# Tuning a nanobody against gacQ

An arginine on a surface loop is the landmark of this site on gacQ, a Rho GTPase-activating protein from Dictyostelium discoideum. The binder is a 126-residue nanobody that meets this arginine with both CDR1 and CDR2. All structures and outcomes here are computed, not measured.

Target: GSLPFLFEEELPTILVQTIDYLQLFGLQTPGIFRENGSLASIQSYRSLYDNDKPVNFPPHEAHVVASLLKAYLRELKVPLCTFEHYDMFIACESIADEKVKVELLKKVIAHLPPFNRKVMKYIFSFLQKVVENSNVNKMTPDALSIVFLPTILRPQANTDLEILQFTVEDSKSTKTLMSSILLNYDEIF

Starting nanobody: EVQLVESGGGLVQPGGSLRLSCAASGFNFEDSYAIHWVRRAPGKGEELVARIYPYWGSTYYADSVKGRFTISADISKNTAYLQMNSLRVEDTAVYYCARGYEELMGESTRSIFDHWGQGTLVTVSS

Folding the sequences together gives this model.
């Protein structure tokens, strides 16, 4: 009934606002998600969100807004893909048969907490549009695997050095996860 | 195999000019990669001097070289350039061409370079 919908966790404001902006102004931006926006601008917007202040993005800020979205996801205390499911995601990469890999990815994603799965579905729907415009923006699934996947998938680590080491090592070993999810979105979600 | 080959270094007097080249192979400048010039002076760490995304032309310059150095790229030759004018003794360094990207890590940016050239020595001396 209507009460379950009233108590479901809503998508975070920063997530909705950044993705809405990028769907309008970012899909044709060369290097979106790869070229960072101004660090000063990103930190200024981050501060506004941290203090629950209104945020309005002016035109021509696509790199800043994309950087802000990545920063939001990276700074979650528990990553979107969760620590608990990390090894299962990594294991999917080693599966040679694409059809079997996609079936396992569907199962792993279905076992995420419902809110995490909802957010992933929302983000990957948008990233599909980024890839559909890769002839202009140059952001293929491989490019996104390098710059976007680490913002949502990381192991639990105790030091910044360990986090950096795992990120570098895992990006070398997770070359196809992003493309498998993006190219099979309708089957997985 | 990705390769980056620098050329154009040498000895020059203060106030002089040099142009460095970085010929790339194994990937295309039409893709979404950035090319960086990084220098290493004697007794000092690495300094990012300039960066270009050749496909869309976005550039960055360190404050120490703004107004004196210009980074550019020729997509048809798959080659990046660093034009260095008004050279100073402090510009003496080995200059490396590197491919990579910058990542936000908390409140700072970290450069990650996945391929490096061999370097070319620039000496600025009377």
């Amino acid at each position: 009934g209507s009460l379950p919908f009233l108590f479901e966790e809503e998508l975070p404001t920063i997530l909705v606002q950044t993705i809405d902006y990028l769907q309008l102004f970012g899909l044709q931006t060369p290097g979106i998600f790869r070229e960072n926006g101004s660090l000063a601008s990103i930190q200024s917007y981050r501060s506004l969100y941290d203090n629950d202040k209104p945020v309005n993005f002016p035109p021509h800020e696509a790199h800043v807004v994309a950087s802000l979205l990545k920063a939001y996801l990276r700074e979650l205390k528990v990553p979107l893909c969760t620590f608990e499911h990390y090894d299962m995601f990594i294991a999917c990469e080693s599966i040679a048969d694409e059809k079997v890999k996609v079936e396992l990815l569907k199962k792993v994603i279905a076992h995420l907490p419902p809110f995490n799965r909802k957010v992933m579905k929302y983000i990957f729907s948008f990233l599909q549009k980024v890839v559909e415009n890769s002839n202009v923006n140059k952001m293929t699934p491989d490019a996104l695997s390098i710059v976007f996947l680490p913002t949502i998938l990381r192991p639990q680590a105790n030091t910044d050095l360990e986090i950096l080491q795992f990120t570098v090592e895992d990006s070398k070993s997770t070359k196809t996860l992003m493309s498998s999810i993006l190219l099979n979105y309708d089957e997985i979600f | 195999e990705v390769q980056l080959v620098e050329s154009g270094g040498g000895l020059v007097q203060p106030g002089g000019s040099l142009r460095l080249s970085c010929a790339a192979s194994g990937f295309n400048f039409e893709d979404s990669y950035a090319i960086h010039w990084v220098r290493r002076a004697p007794g000092k760490g690495e300094e990012l001097v300039a960066r270009i995304y050749p496909y869309w032309g976005s550039t960055y310059y360190a404050d120490s070289v703004k107004g004196r150095f210009t980074i550019s790229a020729d997509i048809s030759k798959n080659t990046a350039y660093l034009q260095m004018n008004s050279l100073r003794v402090e510009d003496t360094a080995v200059y490396y061409c590197a491919r990579g990207y910058e990542e936000l890590m908390g409140e700072s940016t970290r450069s990650i370079f996945d391929h490096w050239g061999q370097g070319t020595l620039v000496t600025v001396s009377s």

The arginine is target R34. Numbering runs sequentially along each chain, without an antibody scheme. Each variant is compared with the working design, the best so far.

## 1. E102N

According to the prediction, E102N binds far worse than the start. In CDR3, E102 hydrogen-bonds to target N36 through its backbone, whereas the variant has no reliable pose. Asparagine offers the same backbone, so the lost negative charge may be responsible.

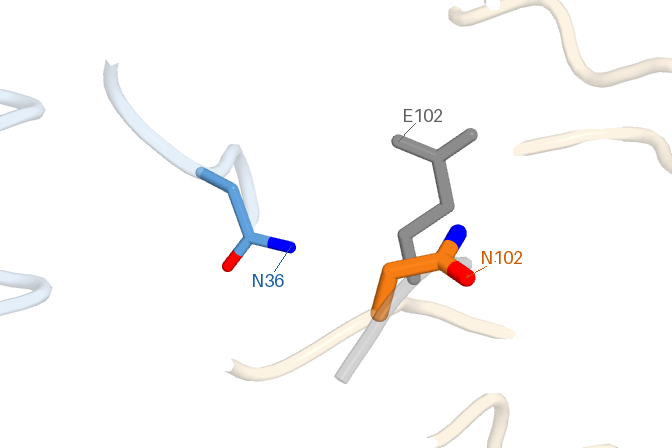
E102N beside target N36, with the old side chain gray, the new one orange and target residues blue. Only one of the repeated predictions is pictured each time, with dashes for its possible hydrogen bonds; some don't hold up in repeat predictions, and the text doesn't count them.

## 2. Y33E

The computed result for Y33E is a slight loss. This CDR1 tyrosine rests against target R34, and glutamate forms a salt bridge there instead. That bridge and new CDR3 contacts with target R34, Q43 and D160 apparently do not quite replace the ring.

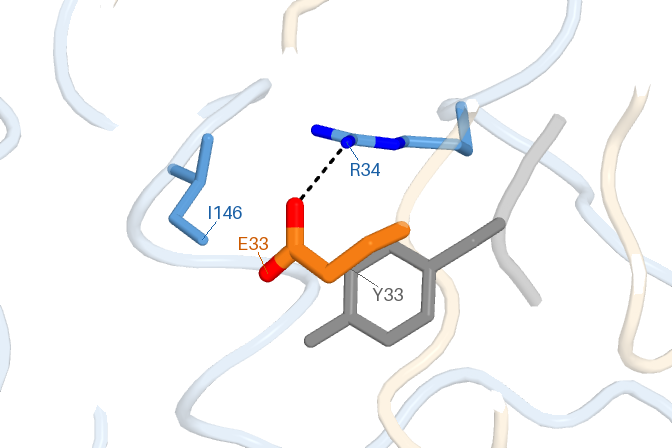
Y33E with target R34 and I146.

## 3. S32D

S32D gives much weaker modelled binding. The CDR1 serine hydrogen-bonds to the backbone of target K138 and, through its own backbone, to target R34. With aspartate, the nanobody cannot be placed confidently, suggesting that extra size or charge suits this spot poorly.

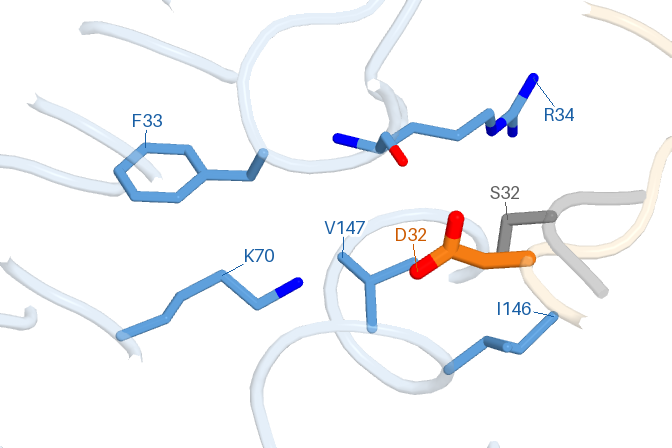
S32D, with the old binder overlaid on the new pose, near target F33, R34, K70, I146 and V147.

## 4. E102D

E102D is expected to improve binding and joins the working design. The backbone bond to target N36 survives, binder L104 shifts its packing from target I42 to N36, and binder Y33 leaves target R34. Since similarly sized asparagine fares badly, the position seems to favor a short, negatively charged side chain.

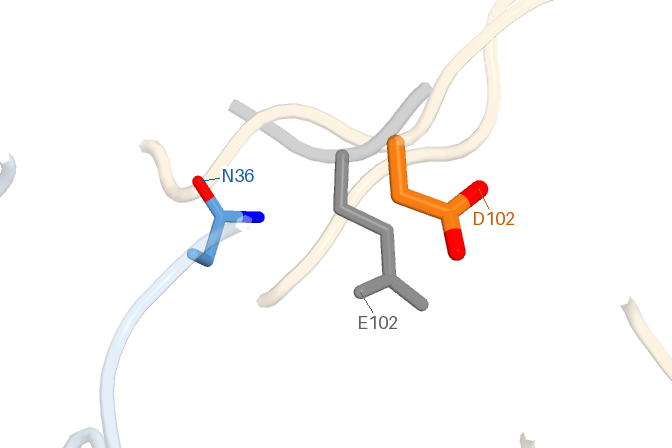
E102D beside target N36.

## 5. Y53H

Predicted binding for Y53H falls far below that of the working design. The CDR2 tyrosine lies against target R34, and histidine yields no trustworthy pose. Its smaller, more polar ring may be a poorer partner for arginine.

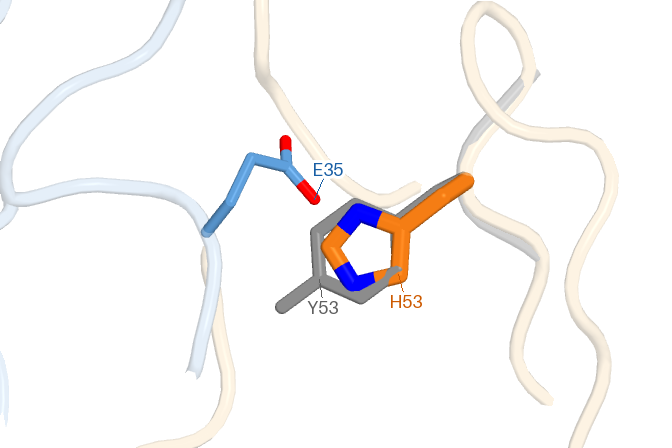
Y53H near target E35, with the old binder overlaid on the new pose.

## 6. E107W

With E107W in place, the nanobody is predicted to bind far worse. The CDR3 glutamate only grazes target L39 and Q43. Tryptophan spreads over target I42, Q43, R46, L68, A71 and E75 and adds hydrogen bonds, while binder Y101 loses target V147. The richer contacts do not explain the loss, though bulk or the missing charge might.

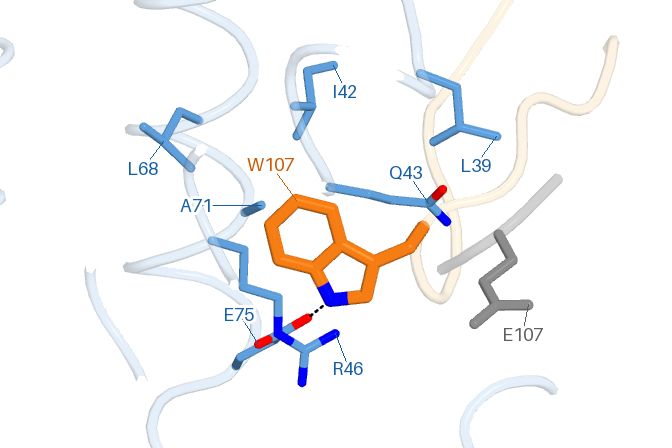
E107W among target L39, I42, Q43, R46, L68, A71 and E75.

## 7. G106V

The prediction has G106V binding far worse than the working design. This CDR3 glycine hardly reaches target L39, yet valine leaves the pose uncertain. A side chain branched so close to the backbone may restrict the loop's shape.

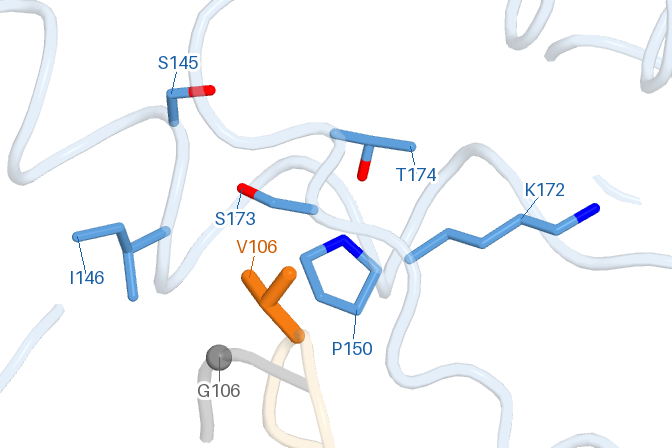
G106V, with the old binder overlaid on the new pose, near target S145, I146, P150 and K172 to T174.

## 8. E107D

E107D registers a large predicted gain and is carried forward. Like glutamate, aspartate merely brushes target L39 and Q43. Elsewhere, binder S32 regains its bond to the target K138 backbone, and binder Y33 returns to target R34 as binder W56 leaves it. The benefit may be indirect, with the shorter acid letting the nanobody seat better.

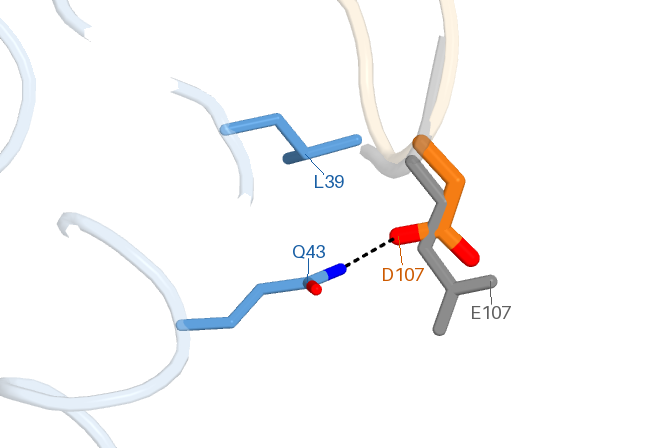
E107D with target L39 and Q43.

## 9. M105L

Computed binding is essentially unaltered by M105L, so methionine stays. Both side chains at this CDR3 position contact target L164. Leucine also reaches target R74, while binder W56 loses packing against target E35, possibly an even trade.

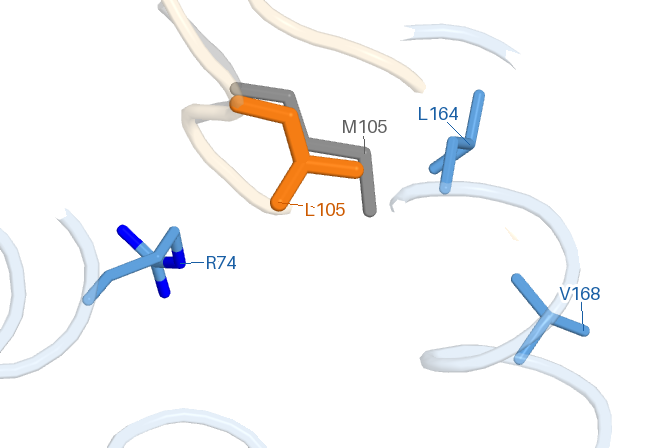
M105L with target R74, L164 and V168.

## 10. E30W

E30W is expected to weaken binding. The CDR1 glutamate makes only glancing contact with target K138. The variant gains a backbone hydrogen bond to that lysine, and binder Y33 reaches target I146. These gains leave the result unexplained, although removing an acid near a lysine could be costly.

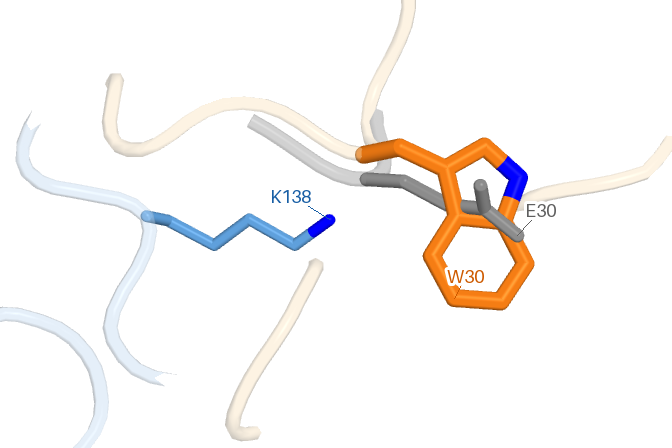
E30W beside target K138.

## 11. M105I

Modelled binding for M105I is slightly better, and the change is kept. Isoleucine retains methionine's contact with target L164 and adds target D160. Because leucine brings no gain, the shape of the side chain against this helix probably matters more than hydrophobicity alone.

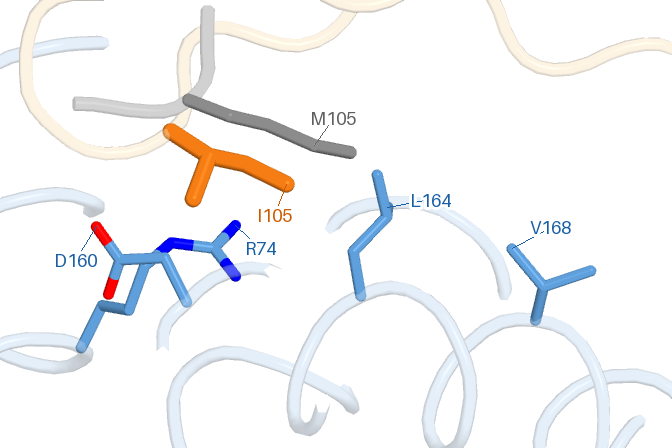
M105I with target R74, D160, L164 and V168.

## 12. W56F

Carrying W56F, the nanobody is predicted to bind far worse. The CDR2 tryptophan covers target P30, G31 and E35 and hydrogen-bonds to that glutamate. Phenylalanine keeps the packing and adds target K138, but has no hydrogen-bond donor. The missing bond may be the cause, along with a CDR1 rearrangement in which binder S32 loses target K138.

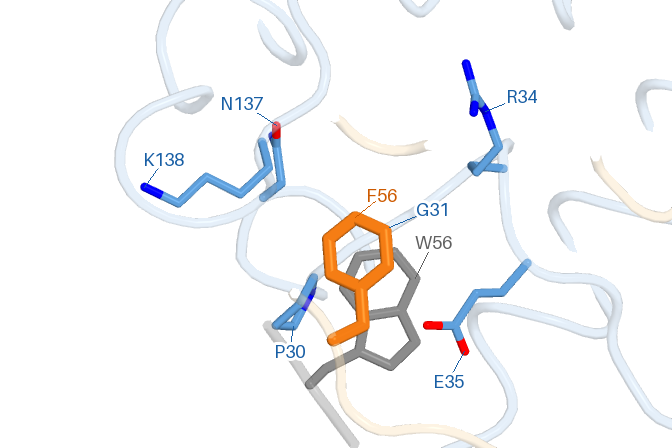
W56F among target P30, G31, R34, E35, N137 and K138.

## 13. Y101Q

By the prediction, Y101Q binds much more weakly than the working design. The CDR3 tyrosine spans target R34, I146 and V147, all of which glutamine scarcely contacts. Binder S32 and Y55 lose hydrogen bonds too. A slim polar chain seems unable to replace a ring over this partly hydrophobic patch.

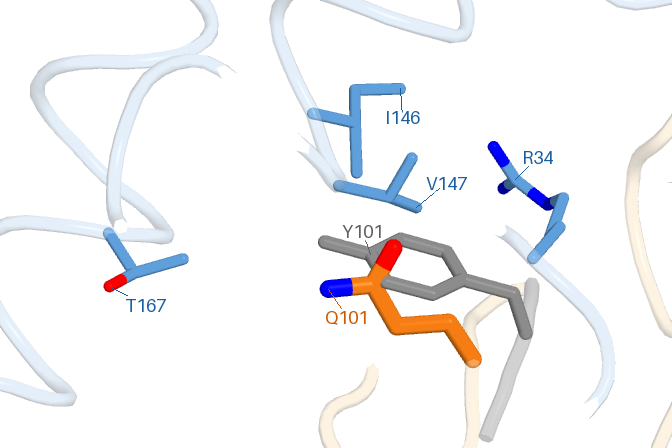
Y101Q with target R34, I146, V147 and T167.

## 14. R110Y

The computed verdict on R110Y is a slight gain, and it enters the working design. Both residues at this CDR3 position lean on target L164. Binder I105 adds target R74 and I163, while binder L104 loses a backbone bond to target N36. An uncharged side chain may better suit the nonpolar face of this helix.

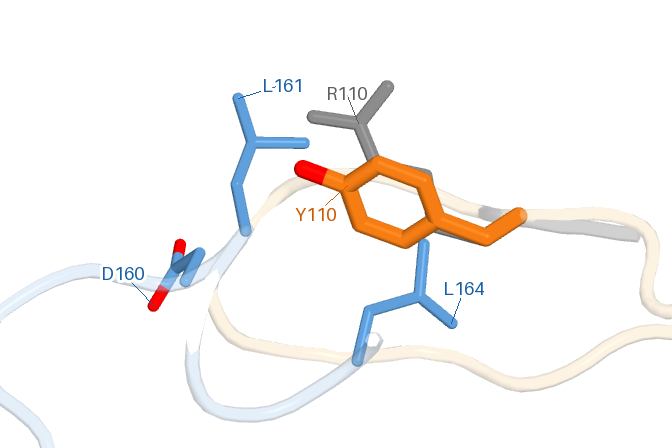
R110Y with target D160, L161 and L164.

## 15. L104Q

Modelled binding is about the same for L104Q, which is not adopted. Glutamine preserves the CDR3 leucine's packing against target N36 and L39, but trades a backbone bond to target R74 for a bond to the target G37 backbone. The position appears to tolerate polarity.

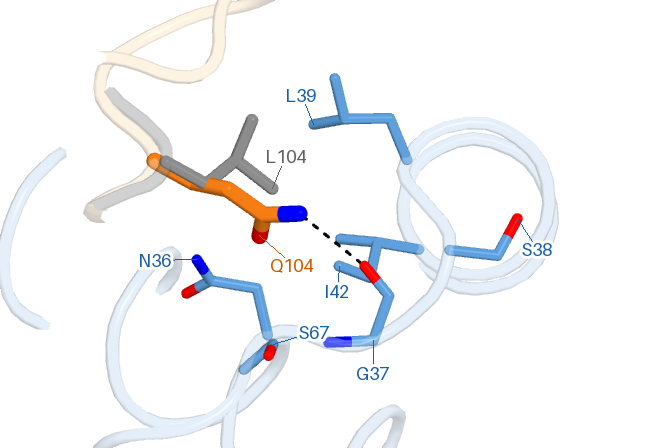
L104Q among target N36 to L39, I42 and S67.

## 16. Y110L

Y110L is expected to leave binding about as it is, so tyrosine remains. Packing moves from target L164 to V168, and binder I105 exchanges target R74 and D160 for T167. An aromatic ring therefore seems optional here.

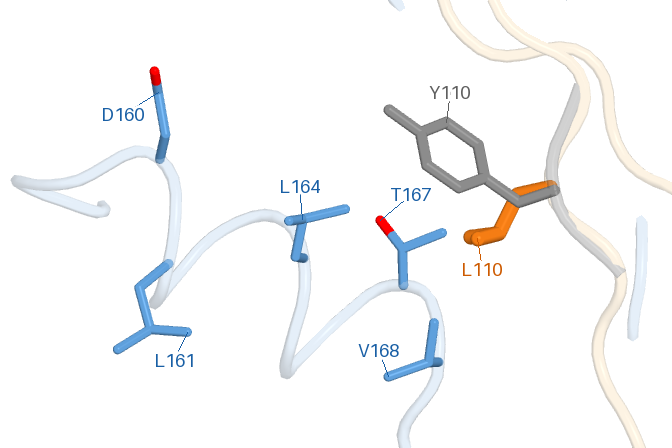
Y110L with target D160, L161, L164, T167 and V168.

## 17. G106Q

Predicted binding for G106Q roughly equals that of the working design, which keeps glycine. Marginal contacts with target L39 and D160 give way to one with I163. Binder D107 gains a salt bridge to target R46, while binder L104 and I105 lose some contacts. The earlier trouble with valine may thus reflect branching more than size, although the surrounding loop has since changed.

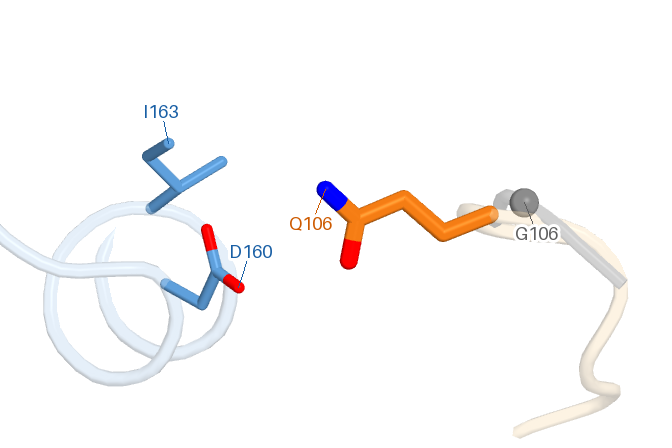
G106Q with target D160 and I163.

## What gacQ wants from a binder

The best design is E102D+M105I+E107D+R110Y, predicted to bind far better than the start.

Final nanobody: EVQLVESGGGLVQPGGSLRLSCAASGFNFEDSYAIHWVRRAPGKGEELVARIYPYWGSTYYADSVKGRFTISADISKNTAYLQMNSLRVEDTAVYYCARGYDELIGDSTYSIFDHWGQGTLVTVSS

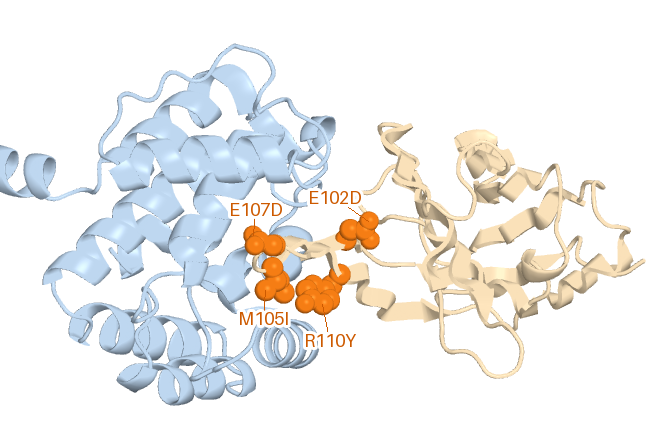
The final complex, with the target pale blue, the binder pale orange and the side chains of E102D+M105I+E107D+R110Y as orange spheres.

Around target R34 and E35, the predictions favor aromatic and hydrogen-bonding binder residues. Y53, Y101 and, less critically, Y33 lie against the arginine, with Y101 also covering target I146 and V147. Binder W56 and S58 hydrogen-bond to the glutamate, and the small S32 links target R34 and K138.

In CDR3, they favor short acids at 102 and 107, which in the final model bond to target N36 (through the binder backbone) and Q43, respectively. Binder E103 forms salt bridges with target K70 and R74, though no variant tests it. Against the helix bearing target L164, isoleucine at binder 105 and tyrosine or leucine at 110 offer small advantages. Glutamine is tolerated at 104 and 106.

The predictions argue against smaller rings at binder 53 and 56, glutamine at 101, aspartate at 32, asparagine at 102, valine at 106 and tryptophan at 30 or 107. Extra contacts alone are a poor guide to better predicted binding at this site.